# Tuning a nanobody against a PqqD family protein

The target is a PqqD family protein from Novosphingobium sp. TH158: MAMTEHTRISRRETVVSADVSDDAILLDIDSGYFFQLNRTAARIWRLLETPQTLGELTHSLRSSFPADGDAIPADLHVFVADLVDRGIVVAAAG

The starting nanobody, numbered sequentially along its chain: QVQLQESGGGLVQAGGSLRLSCAASGHTFSNYIMGWFRQAPGKEREFVGAISMGDGFTSYADSVKDRFTISRDNAKNTVYLEMNNLKPEDTAVYYCAASRAPFLLPLNPGTYDYWGQGTQVTVSS

All structures and binding outcomes here are computational estimates, and none has been measured.

## The CDR3 loop and the target's strand

Is binding to the target worse or better with R100V+L104V+T111Y in the nanobody?

Prediction: Much worse. In the starting CDR3 loop, L104 nestles among the target's F35, L37, F79 and L83, T111 rests against target Y33 and F35, and R100 only grazes the surface. Valine may underfill the hydrophobic patch, or tyrosine may crowd the rings, but the candidate has no reliable modelled pose to check.

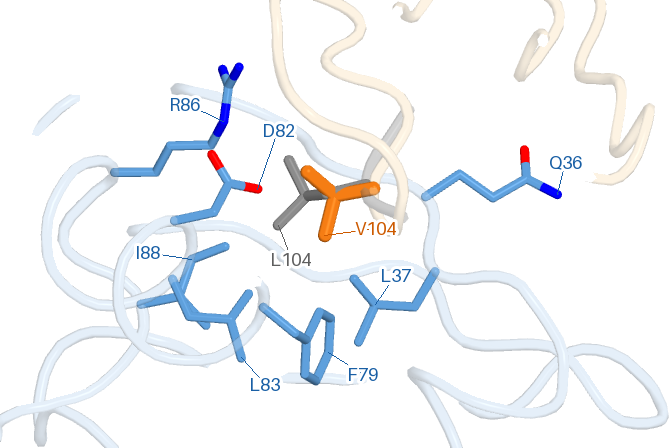
L104V near target L37, F79 and L83, with the old side chain gray, the new one orange and target residues blue. Here and below, any dashes link polar atoms that lie close in one sampled model; the text goes by what most predictions agree on, which may be fewer bonds.

Is T111E harmful or helpful to the complex?

Prediction: Very harmful. A small, neutral side chain beside target Y33 and F35 becomes longer and negatively charged, and no convincing bound arrangement remains. Those aromatic rings probably offer a carboxylate little in exchange for the water it would shed.

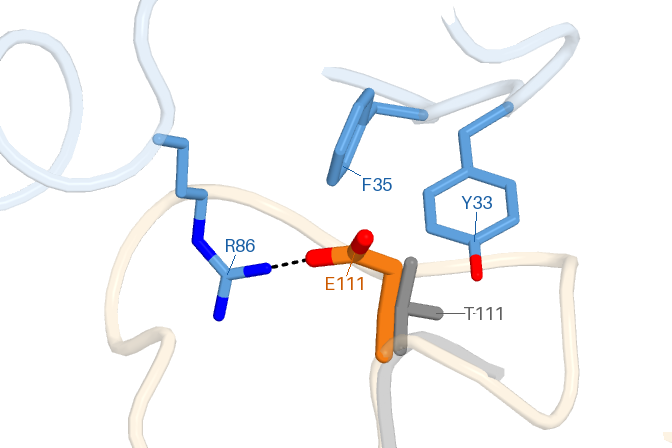
T111E beside target Y33, F35 and R86.

I'm curious: does L105Q leave the target bound more firmly than the running best does?

Prediction: No, less firmly. Glutamine keeps this position's backbone hydrogen bond to target Q36 but gives up leucine's packing against it. The binder's S59 also loses its hydrogen bond to Q36. New contacts from binder L107 to target F35 and from binder N108 to target G32 apparently do not compensate.

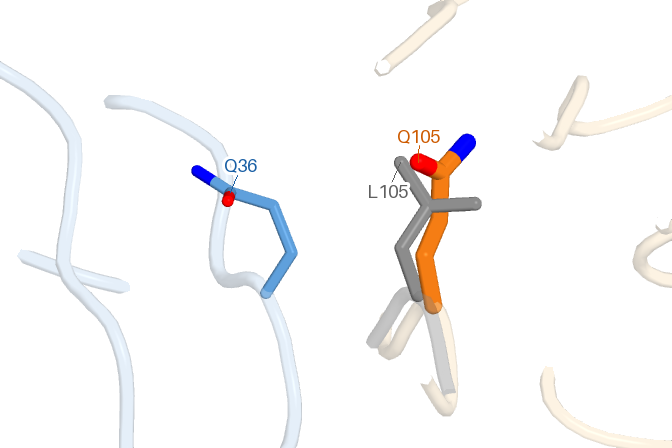
L105Q next to target Q36.

Does P106H+N108G strengthen or weaken the complex?

Prediction: It weakens it greatly. The binder's P106 lies against target F35, while its N108 leans on target Y33 and hydrogen bonds to the backbone of F34. Glycine has no side chain to do that work, and histidine adds polar bulk. Either could explain why the candidate cannot be placed with confidence.

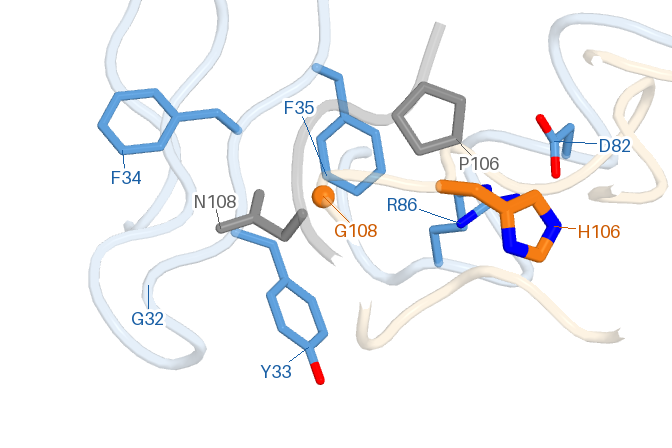
P106H+N108G laid onto the earlier design's pose, near target Y33, F34 and F35.

What does A101F+P106F+T111I do to the strength of the complex?

Prediction: It weakens it sharply. All three side chains grow: A101 at the fringe of target D82 and R86, and P106 and T111 against target F35. Crowding is plausible, but the bound geometry is uncertain and no change can be singled out. The starting design remains the running best.

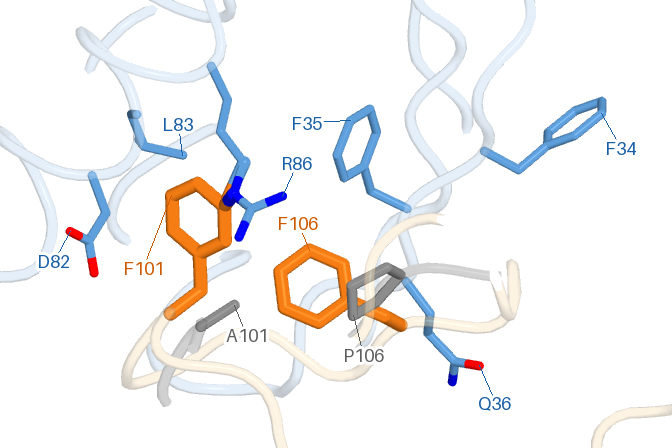
A101F and P106F with target F34, F35, D82 and R86.

## CDR2 and the center of the interface

If F57Y were made, would you call the result a stronger or weaker binder?

Prediction: Much stronger. In CDR2, F57 sits against target D23, Q36, L37 and N38. Tyrosine preserves that packing and adds hydrogen bonds to D23 and Q36, so its hydroxyl seems well suited to this largely polar patch. Elsewhere, binder N108 gains a hydrogen bond to the backbone of target G32. F57Y is carried forward.

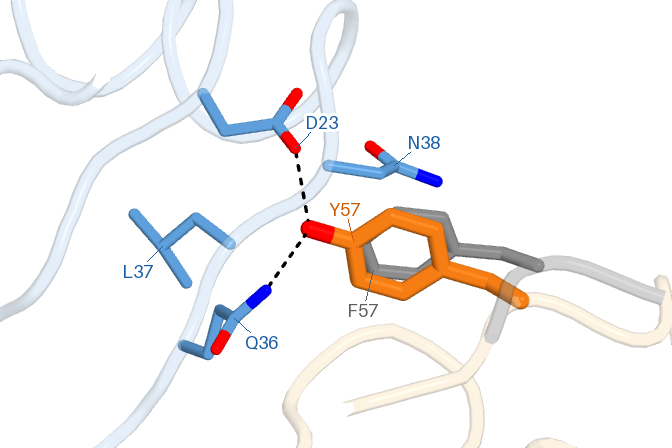
F57Y among target D23, Q36, L37 and N38.

Is binding worse or better with Y57F+L104I+L105F?

Prediction: Far worse. The hydroxyl facing target D23 and Q36 disappears, position 104 branches differently against the hydrophobic patch, and a ring replaces leucine beside target Q36. No dependable pose emerges. Undoing F57Y probably accounts for some of the loss, leaving the cost of the other changes unknown.

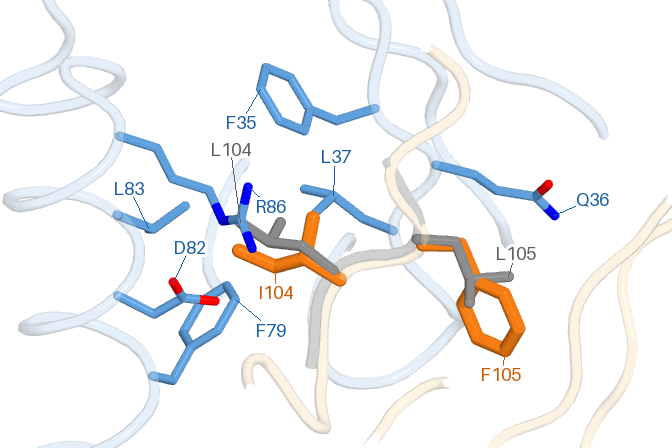
L104I and L105F with target F35, Q36, L37, F79 and L83.

## CDR3 along the target's helix

Is R100K+A101K harmful or helpful to the complex?

Prediction: Helpful. Both original residues merely brush target D82 and R86. K100 makes no lasting contact, but K101 stretches along those two residues and forms a salt bridge with target D85. That pairing may outweigh the nearby positive charge of R86, although neither change is tested alone. Both lysines join Y57 in the running best.

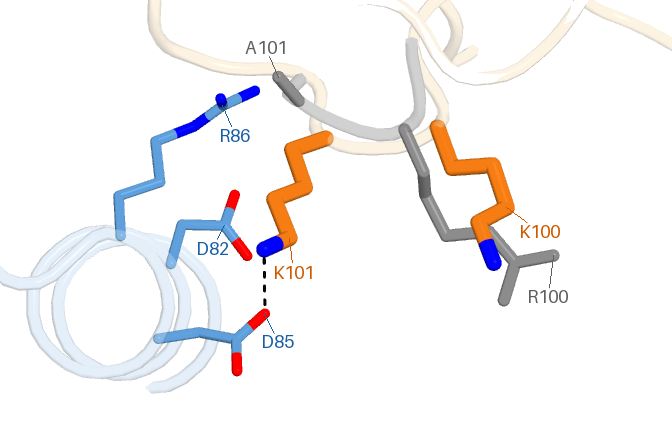
R100K+A101K beside target D82, D85 and R86.

Would Y57F+K101I+L104A hold the target more firmly than the running best does?

Prediction: No, far less firmly. The candidate removes the hydroxyl that meets target D23 and Q36, the charge that pairs with D85, and most of the side chain covering the hydrophobic patch. Its placement is unresolved, and any of these losses could contribute.

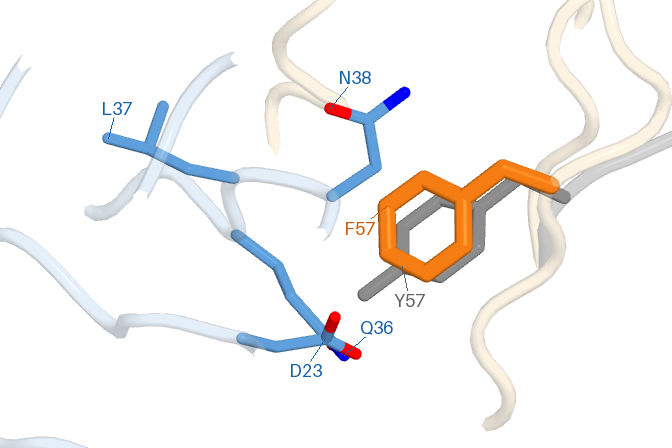
Y57F with target D23, Q36, L37 and N38.

Does F103Q+G110F strengthen or weaken the complex?

Prediction: It weakens it substantially. The binder's F103 lays its ring against D75, V78 and F79 on the target's helix, and binder G110 just skims target Y33. Glutamine probably covers the helix poorly, and a ring at 110 may not fit, though there is no trustworthy pose to confirm either idea.

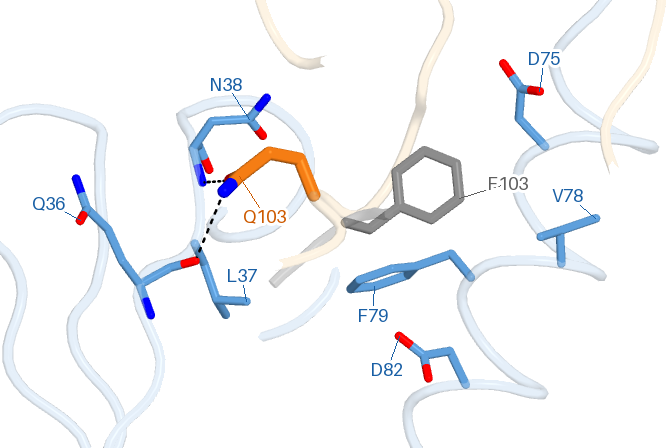
F103Q near target D75, V78 and F79.

What does K101E+L105G+T111W do to the strength of the complex?

Prediction: It weakens it severely. Position 101 turns negative beside the target's acidic D82 and D85, probably trading attraction for repulsion. Glycine may loosen the backbone that bonds to target Q36, and tryptophan may crowd target Y33 and F35. The candidate finds no clear binding position, so these remain inferences.

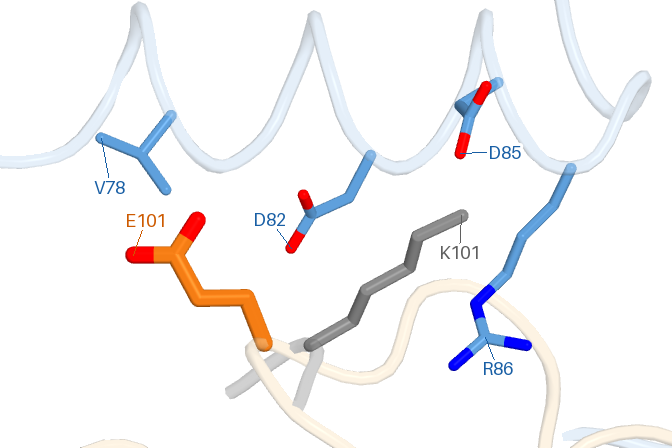
K101E laid onto the earlier design's pose, beside target D82, D85 and R86.

With P102L, would you expect a stronger or weaker binder?

Prediction: Much weaker. Proline lightly touches target V78 and D82, and leucine keeps only a glancing contact with D82. So small a difference does not explain the drop. Proline may help shape this version of the loop.

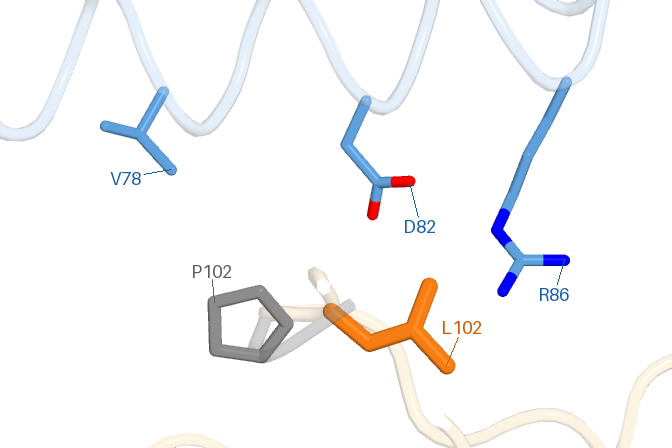
P102L near target V78, D82 and R86.

## CDR3 between strand and helix

Is binding to the target worse or better with K101Y+L105Y?

Prediction: Much worse. Y101 lies along target D82, D85 and R86, with a hydrogen bond to D85 replacing the salt bridge. Y105 keeps the backbone bond to target Q36 and adds packing there. The binder's L104 and T111 gain helix contacts, but its Y57 loses packing against target Q36 and L37, along with a hydrogen bond to the L37 backbone. The added contacts seem a poor exchange for the charge pair and a well-seated Y57.

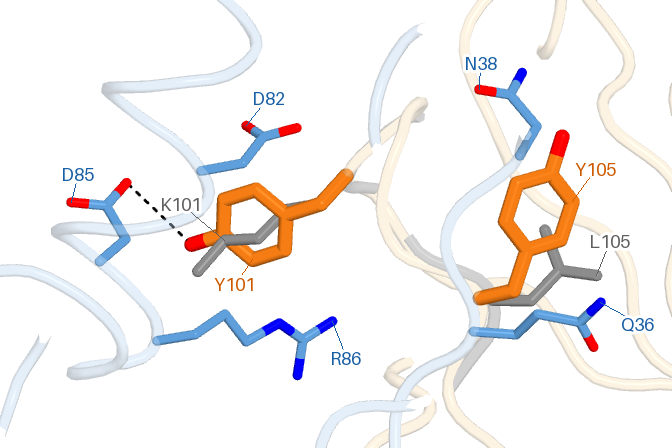
K101Y+L105Y with target Q36, D82, D85 and R86.

Is L104Q+L107V+N108L harmful or helpful?

Prediction: Very harmful. Glutamine brings a polar group to the hydrophobic patch. Valine shortens L107, which rests on target F34 and pairs with its backbone. Leucine cannot reproduce N108's side-chain hydrogen bonds to the backbone of target G32 and F34. With no credible pose, the blame cannot be divided.

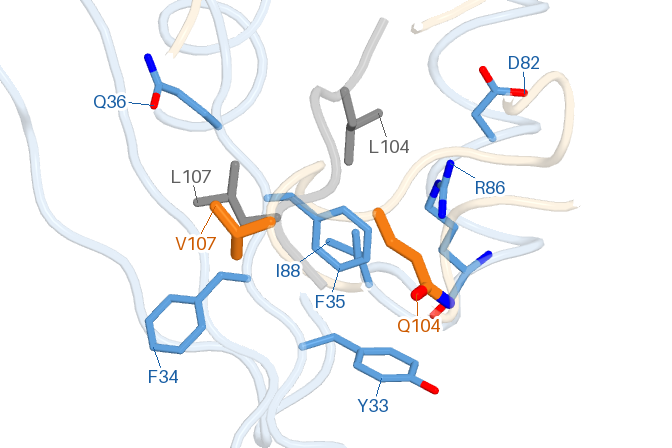
L104Q and L107V laid onto the earlier design's pose, near target F34, F35, R86 and I88.

I wonder: does L104Y+L105Y+T111L leave the target bound more firmly than the running best does?

Prediction: No, much less firmly. Larger side chains arrive at the hydrophobic patch, beside target Q36, and against target Y33 and F35. The model offers no settled arrangement, perhaps because this closely fitted stretch cannot absorb so much extra bulk.

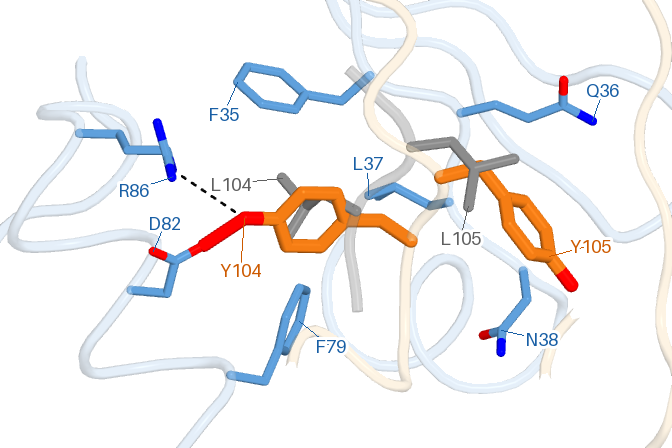
L104Y and L105Y with target F35, Q36, L37 and F79.

Does P102L+L105I+P106G strengthen or weaken the complex?

Prediction: It strengthens it. L102 now settles against target D75 and V78, and its backbone hydrogen bonds to D82. I105 retains the backbone bond to target Q36 and packs against that residue, while G106 gives up proline's close contact with target F35. The binder's L104 trades target L37 for R86 and I88, its F103 leaves target V78, and its Y57 loses the bond to the L37 backbone.

Since P102L alone is predicted to be very harmful, its neighbors evidently matter. Glycine may let the loop rearrange to seat the leucine, but its role cannot be separated from that of L105I. All three changes are kept.

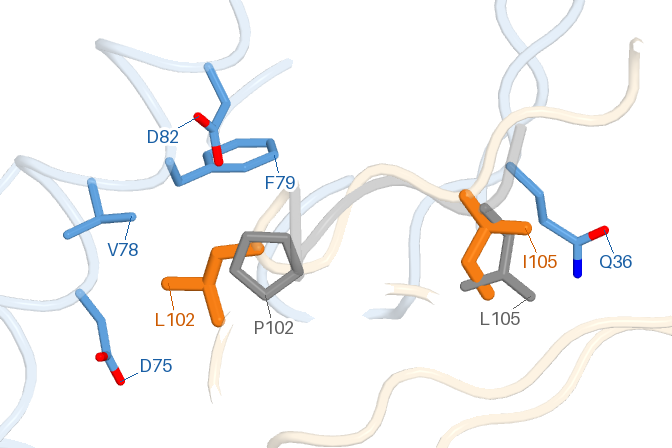
P102L and L105I with target Q36, D75, V78 and D82.

## The whole interface

The best design overall carries F57Y+R100K+A101K+P102L+L105I+P106G. It has a confidently modelled interface and is predicted to bind far better than the starting nanobody.

Its sequence: QVQLQESGGGLVQAGGSLRLSCAASGHTFSNYIMGWFRQAPGKEREFVGAISMGDGYTSYADSVKDRFTISRDNAKNTVYLEMNNLKPEDTAVYYCAASKKLFLIGLNPGTYDYWGQGTQVTVSS

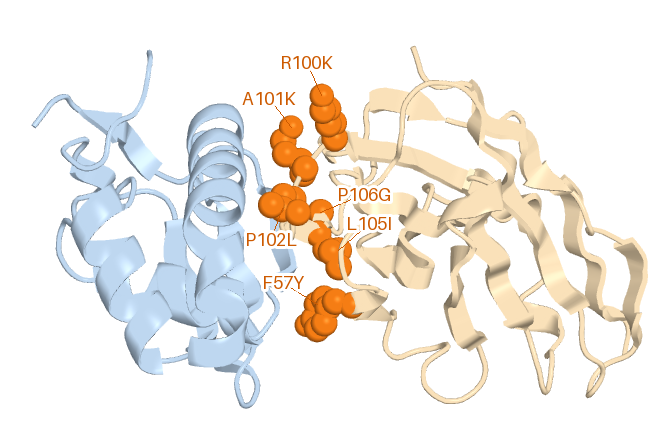
The final complex, with the target pale blue, the binder pale orange and side chains that differ from the start as orange spheres.

The predictions favor a binder whose CDR3 grips both the target's strand and its helix. Along the strand, binder positions 105 and 107 pair with the backbones of target Q36 and F34. The favored designs carry leucine or isoleucine at 105, leucine at 107, a hydrogen-bonding asparagine at 108 and a compact threonine at 111. Toward the helix, they keep an aromatic F103 and an aliphatic L104, with a lysine at 101 reaching target D85. Most of these preferences rest on combined changes, so they are tentative.

The clearest single predicted gain lies in CDR2, where tyrosine at 57 supplies both a ring for packing and a hydroxyl for target D23 and Q36.

The predictions argue against glutamate at 111 and glutamine at 105, and every candidate that replaces L104 or adds an aromatic ring to CDR3 fares badly, though always alongside other changes. Leucine at 102 is favored only in company with I105 and G106, so those loop positions are best designed together.